# Interface changes in a nanobody designed against toxin RelE3

A helical glutamate, set beside a patch of leucines and an exposed strand edge, marks the site considered here on the Caulobacter toxin RelE3. The binder is a 116-residue nanobody. All structures and outcomes are computed predictions, untested by experiment.

Target sequence: MKSVELGPRARRDLTKLRRWLLNRAPSAADRAIDLILSRAEQLAQHSDLGRRKSQNMRELYVSFGAHGYVLQYRVYPDAVVIARIRHSLERR

Starting nanobody: QLQLVESGGGLVQAGGSMRLSCAASGSFGGRPYGWHRQAPGKQRELVAAIGYARTKYDDSVKGRFTISRDNTKNTVYLQMNSLKVEDTAVYYCARSGVATFTADYWGQGTQVTVSS

Backbone model:
Amino acid sequence: MKSVELGPRARRDLTKLRRWLLNRAPSAADRAIDLILSRAEQLAQHSDLGRRKSQNMRELYVSFGAHGYVLQYRVYPDAVVIARIRHSLERR
Amino acid sequence: QLQLVESGGGLVQAGGSMRLSCAASGSFGGRPYGWHRQAPGKQRELVAAIGYARTKYDDSVKGRFTISRDNTKNTVYLQMNSLKVEDTAVYYCARSGVATFTADYWGQGTQVTVSS
Repeated sequence: MKSVELGPRARRDLTKLRRWLLNRAPSAADRAIDLILSRAEQLAQHSDLGRRKSQNMRELYVSFGAHGYVLQYRVYPDAVVIARIRHSLERR
Repeated sequence: QLQLVESGGGLVQAGGSMRLSCAASGSFGGRPYGWHRQAPGKQRELVAAIGYARTKYDDSVKGRFTISRDNTKNTVYLQMNSLKVEDTAVYYCARSGVATFTADYWGQGTQVTVSS
């Protein structure tokens, strides 16, 4: 089992995403954040769930209602580090 | 290796205030942290936790306690106001998982005693 943590950019991404959701869909904001973090936690035991993008970079898609989110993460021997959290239309 | 060192506990009169600090060695900013407490004869229970975009408080402390973190100092704080005798406990700093506030590493604890 690997530890899972959010890197500095992912932490900022999550803060901005929550702020955006509170402005547009406040009743759903906490549920969306909880789902994203729950999917990230799954990578502790299943670090290969996401699609491989390079040697140690993967992406996991998270759907919530009509929205999609992408977790970009790196896999290390003992850790998974979430590098970015993006809305699916911001994957670039 | 991670070490969590609590400080700031002690004796305080009911109605008073106290701030607990938890200094973490090593990598800090990638994980949630929280405060738990264990009163005599009771099980350890979550008091407050601070994650990335969310905080959580036990109902018994809402409005009185505030959790915060300073990533530049690798430190988590618990500001405790309007203290009650029922708040008397050993307070433990803990690191937790990203999605649940379930602790996976504990500090030694600091005693808080609230006198009437």

Numbering is sequential along each chain and follows no antibody scheme. Each design is compared with the template, the best design so far, and all changes are in the binder.

## 1. Y52W/A99M

Y52W/A99M ranks worse than the starting template. Tyr52 in CDR2 originally rests against target Leu6, Arg11 and Leu14, while Ala99 in CDR3 meets target Leu37 and Glu41. Larger side chains may crowd these surfaces, but the variant has no reliable pose to show this.

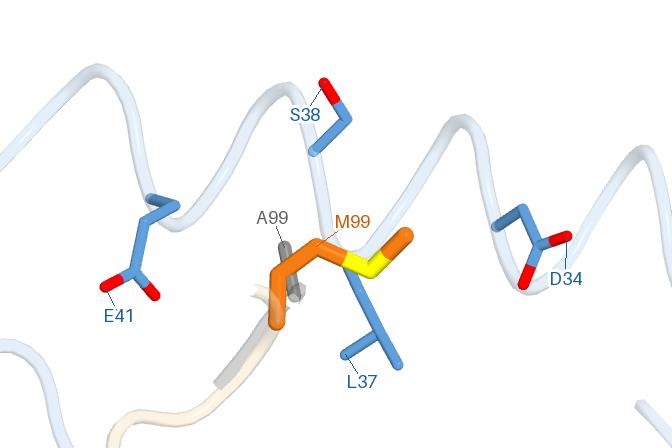
A99M, with the old side chain in gray, the new in orange, and target Asp34, Leu37, Ser38 and Glu41 in blue. Only one of the repeated predictions is pictured each time, with dashes for its possible hydrogen bonds; the text follows the consensus of the predictions, so the two can differ.

## 2. R31Y

R31Y also ranks worse. Arg31 in CDR1 lies against target Glu5, so losing its positive charge may matter, although the variant cannot be placed with confidence.

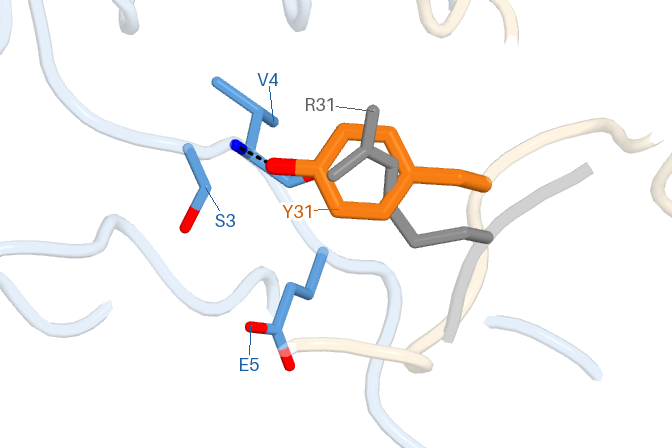
R31Y beside target Ser3, Val4 and Glu5.

## 3. Y52R/R54G

With Y52R/R54G, the design ranks worse. The pair puts a positive charge where Tyr52 meets target Arg11 and removes the salt bridge from Arg54 to target Asp34. Either could contribute, and the resulting pose is uncertain.

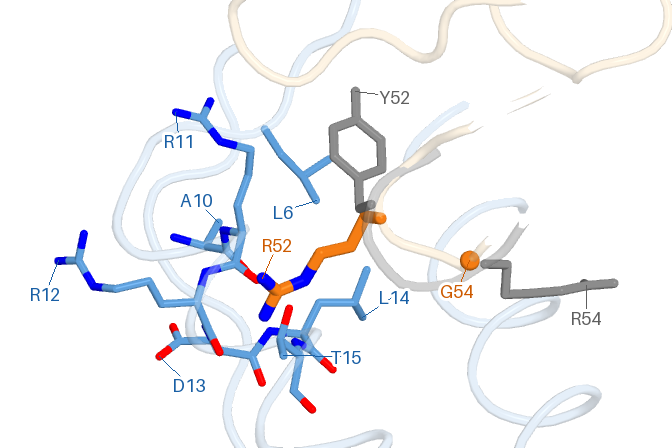
Y52R/R54G overlaid on the template pose, near target Leu6, Arg11 and Leu14.

## 4. A99Y

A99Y ranks worse than the template. Ala99 fits against target Leu37 and Glu41, hydrogen bonding to the glutamate through its backbone. No dependable pose emerges with tyrosine, whose ring may be too large for this close approach.

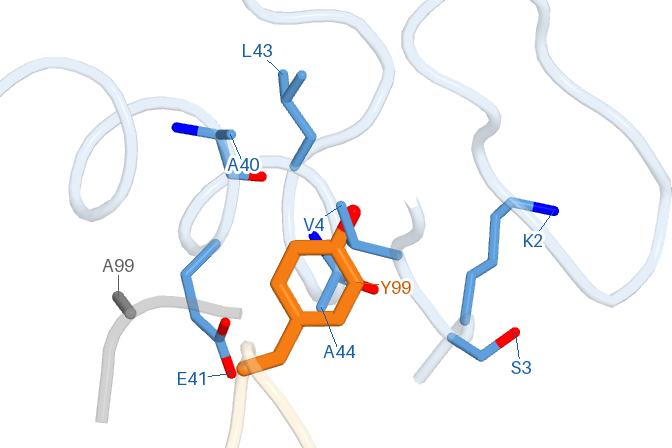
A99Y overlaid on the template pose, near target Val4, Ala40 and Glu41.

## 5. Y52F

Y52F ranks better and becomes the template. Phenylalanine keeps the contacts with target Leu6, Arg11 and Leu14, suggesting that this largely nonpolar surface suits a ring without a hydroxyl. Elsewhere, binder Arg31 gains a hydrogen bond to the backbone of target Val4, while Ala53 loses its packing with target Leu14 and Arg18 and its backbone bond to the latter.

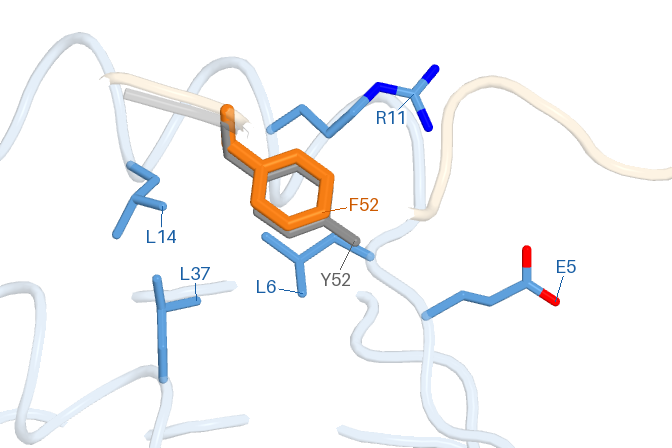
Y52F among target Leu6, Arg11, Leu14 and Leu37.

## 6. G30S/R31Q

G30S/R31Q ranks far worse. In the template, Gly30 pairs backbone to backbone with target Leu6, and Arg31 bonds to the same strand at Val4. The changes may disturb this pairing, but no trustworthy pose distinguishes their effects.

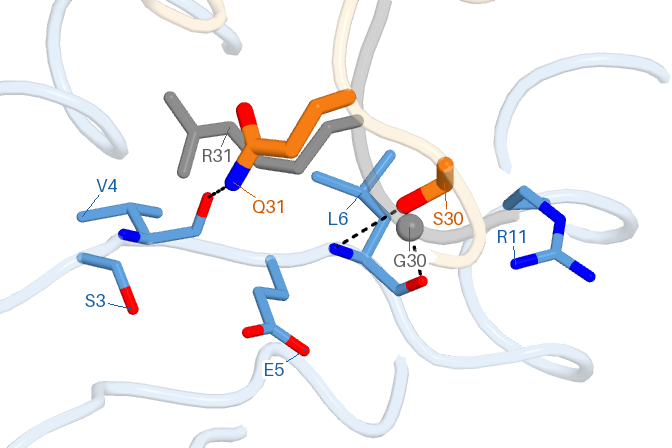
G30S/R31Q beside target Val4, Glu5, Leu6 and Arg11.

## 7. G30I/V98L

The G30I/V98L design ranks far worse and lacks a settled pose. A branched side chain could obstruct the approach of Gly30 to target Leu6. Leucine might also fit poorly where Val98 meets target Val4, Leu6 and Glu41.

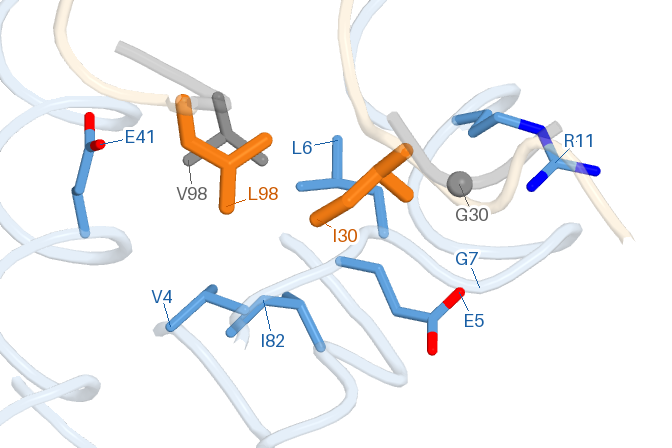
G30I/V98L overlaid on the template pose, near target Val4, Leu6, Arg11 and Glu41.

## 8. F52D/V98K

F52D/V98K likewise ranks far worse. Both original side chains cover target Leu6, and both replacements are charged. The cost of burying charge on a nonpolar surface is a plausible cause, though the new contacts are uncertain.

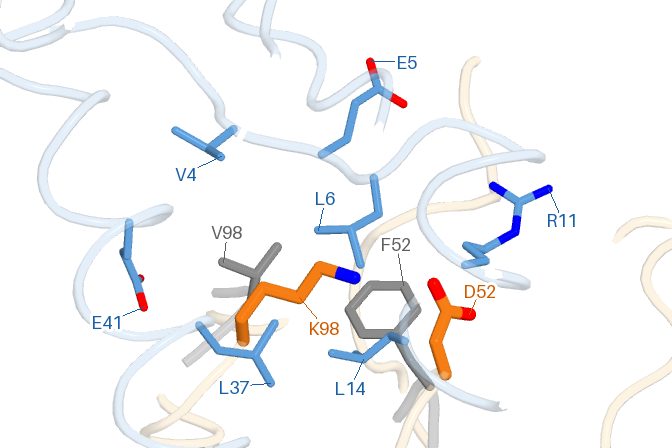
F52D/V98K overlaid on the template pose, near target Leu6, Arg11, Leu37 and Glu41.

## 9. A53F/T100S

A53F/T100S ranks far better, and both changes are carried forward. Whereas Ala53 only grazes target Arg18, Phe53 lies across Leu14, Thr15, Arg18 and Ile33, whose aliphatic portions suit a broad ring. Ser100 hydrogen bonds to target Glu41 through both backbone and side chain, where threonine hardly made contact. Binder Phe52 also trades target Leu14 for Leu37. Both changes plausibly help, but neither is tested alone.

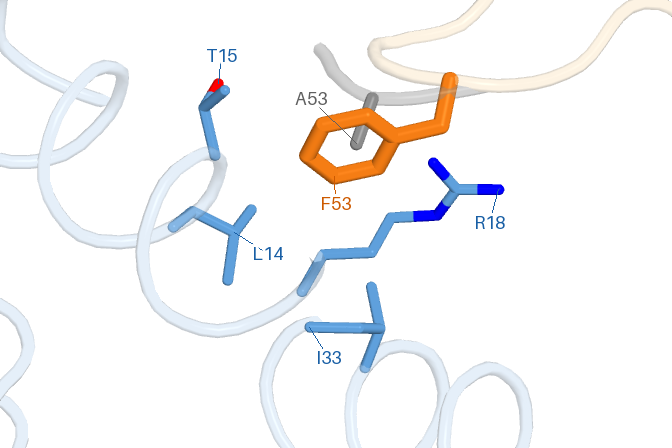
A53F among target Leu14, Thr15, Arg18 and Ile33.

## 10. V98F/A99K

Against the new template, V98F/A99K ranks worse. Phe98 adds target Glu5, Leu37 and Ala40 to valine's contacts, while Lys99 leaves target Leu37 and Glu41 for Asp34 and a hydrogen bond to Ser38. Binder Ser100 loses both bonds to Glu41, which may outweigh the extra packing.

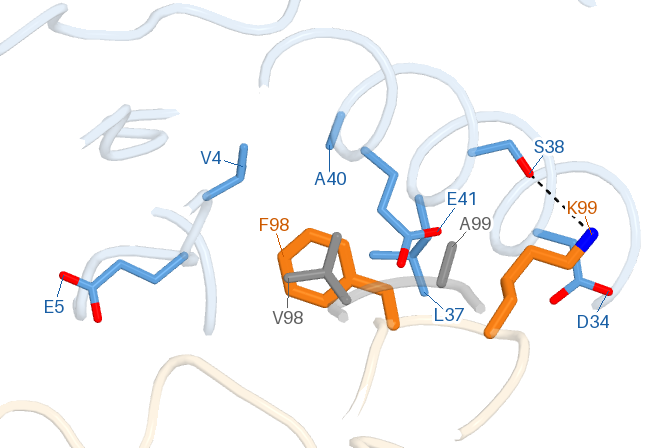
V98F/A99K near target Val4, Asp34, Leu37, Ser38 and Glu41.

## 11. G30N/V98L

G30N/V98L ranks worse. Asn30 touches target Arg11 but lacks glycine's backbone bond to Leu6. Leu98 keeps target Val4 and its backbone bond to Glu41, exchanging packing on Leu6 and Glu41 for Leu37. Binder Arg31 also loses its bond to Val4, and Ala99 its packing on Glu41, suggesting that both loops loosen.

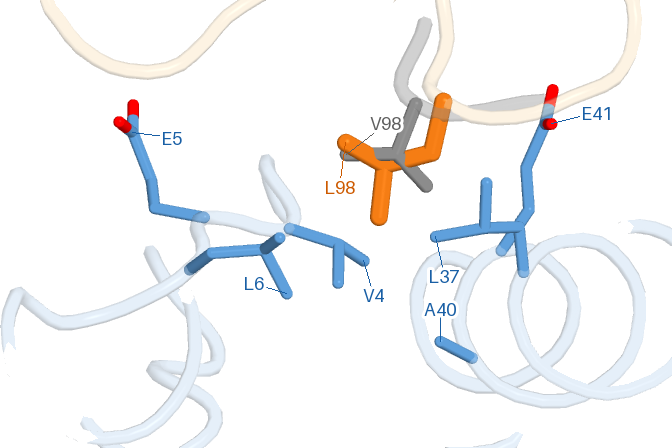
V98L among target Val4, Leu6, Leu37 and Glu41.

## 12. F52I/G97D

With F52I/G97D, the design ranks far worse and cannot be docked convincingly. Isoleucine removes the ring lying on target Leu6, Arg11 and Leu37. Aspartate adds a negative charge where Gly97 brushes target Glu41, so lost packing and repulsion are both possible.

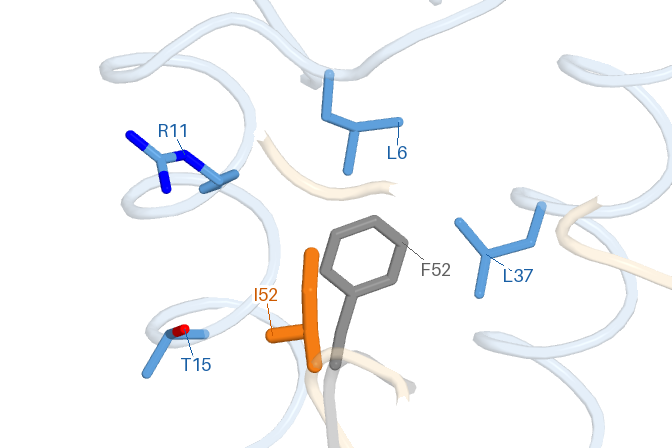
F52I overlaid on the template pose, near target Leu6, Arg11, Thr15 and Leu37.

## 13. R31N

R31N ranks far worse. Asparagine retains the bond to the backbone of target Val4 but no longer lies against Glu5, which forms a salt bridge with binder Arg95. The bond from Gly30 to target Leu6 and the side-chain bond from Ser100 to target Glu41 both disappear, so the cost may be largely indirect.

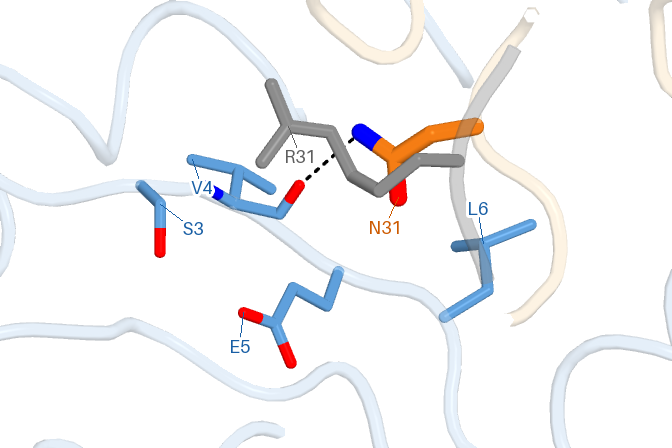
R31N beside target Ser3, Val4, Glu5 and Leu6.

## 14. G30N/R31N

G30N/R31N ranks worse, though by less than R31N alone. Asn31 again keeps target Val4 and gives up Glu5, which pairs with binder Arg95. The Asn30 side chain takes over the bond to the target Leu6 backbone and touches Arg11, while Phe52 gains target Leu14 and a backbone bond to Arg11. These contacts may partly compensate.

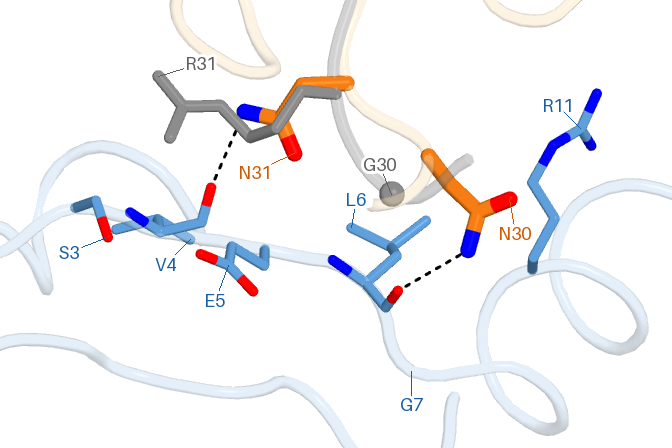
G30N/R31N beside target Val4, Glu5, Leu6 and Arg11.

## 15. F52G

F52G ranks far worse. Glycine leaves no side chain to cover target Leu6, Arg11 and Leu37, and the pose becomes unreliable, consistent with the ring acting as an anchor.

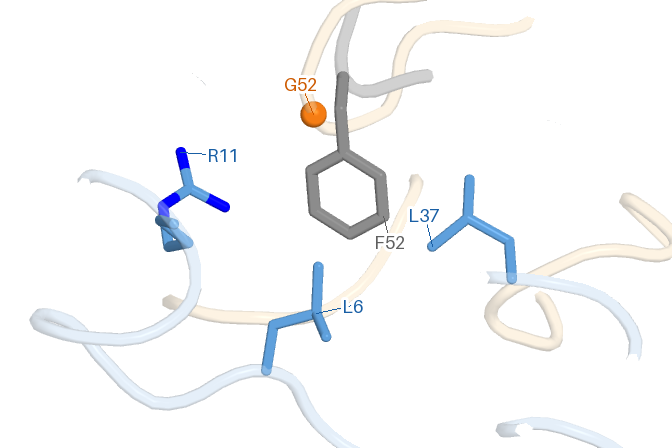
F52G near target Leu6, Arg11 and Leu37.

## 16. G30Y

The G30Y design ranks far worse. Tyrosine reaches target Arg11, but the backbone pairing with Leu6 is lost. Glycine's small size and flexibility probably let the loop meet the strand edge.

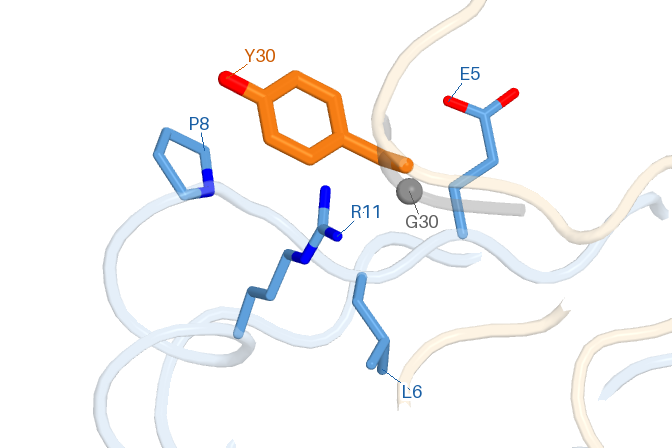
G30Y near target Glu5, Leu6, Pro8 and Arg11.

## 17. A99K

On its own, A99K ranks worse. Lysine adds target Asp34 and Ser38 to alanine's packing partners but loses the backbone bond to Glu41. Close backbone approach appears to matter more here than a complementary charge.

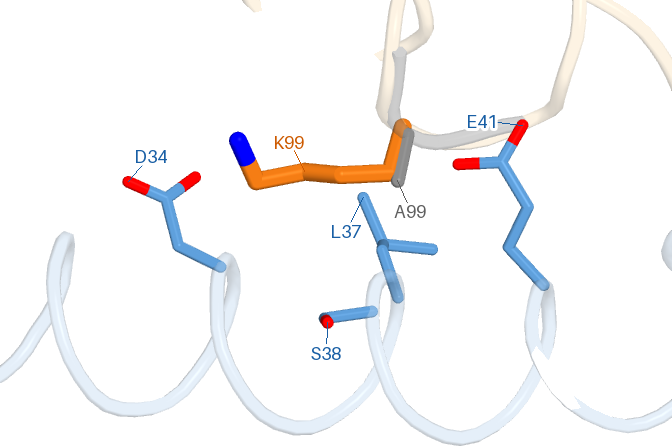
A99K beside target Asp34, Leu37, Ser38 and Glu41.

## 18. R31Y/S96L

R31Y/S96L ranks better, and both changes are kept. Tyr31 lies along target Ser3, Val4 and Glu5, replacing arginine's bond to Val4 with hydrogen bonds to Ser3 and Glu5. Neither serine nor leucine at binder position 96 contacts the target consistently. Because R31Y alone ranks worse in design 2, any benefit from tyrosine may depend on Leu96, on the intervening changes, or on both.

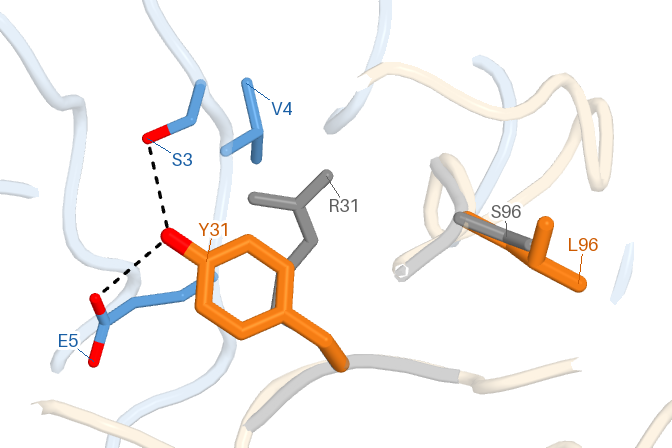
R31Y/S96L with target Ser3, Val4 and Glu5.

## Final design and target preferences

Design 18 is the best overall. It carries R31Y/Y52F/A53F/S96L/T100S, ranks far better than the start and has a confidently predicted interface.

Final nanobody: QLQLVESGGGLVQAGGSMRLSCAASGSFGGYPYGWHRQAPGKQRELVAAIGFFRTKYDDSVKGRFTISRDNTKNTVYLQMNSLKVEDTAVYYCARLGVASFTADYWGQGTQVTVSS

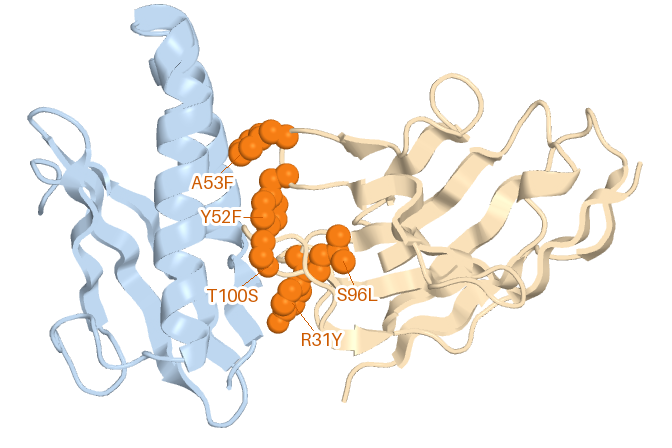
The final complex, with the target in pale blue, the binder in pale orange and side chains that differ from the start as orange spheres.

Along the target strand, the predictions favor glycine at binder position 30 for backbone pairing with Leu6 and, in the final context with Leu96, tyrosine at 31. Binder Ser27 and the Gly29 backbone add hydrogen bonds to target Glu5 and Arg11, respectively. Over the leucine-rich patch, phenylalanines at 52 and 53 are preferred, with Arg54 bridging to target Asp34. Around target Glu41, the compact Val98, Ala99 and Ser100 each offer a backbone hydrogen bond, and the serine hydroxyl adds another.

The predictions disfavor a side chain at binder position 30, asparagine at 31, loss of the ring at 52 and bulk at 99. Larger residues at 98 and aspartate at 97 also appear unfavorable, although these are seen only in combined changes. Extra packing is generally a poor trade when it costs the hydrogen bonds to target Leu6 or Glu41.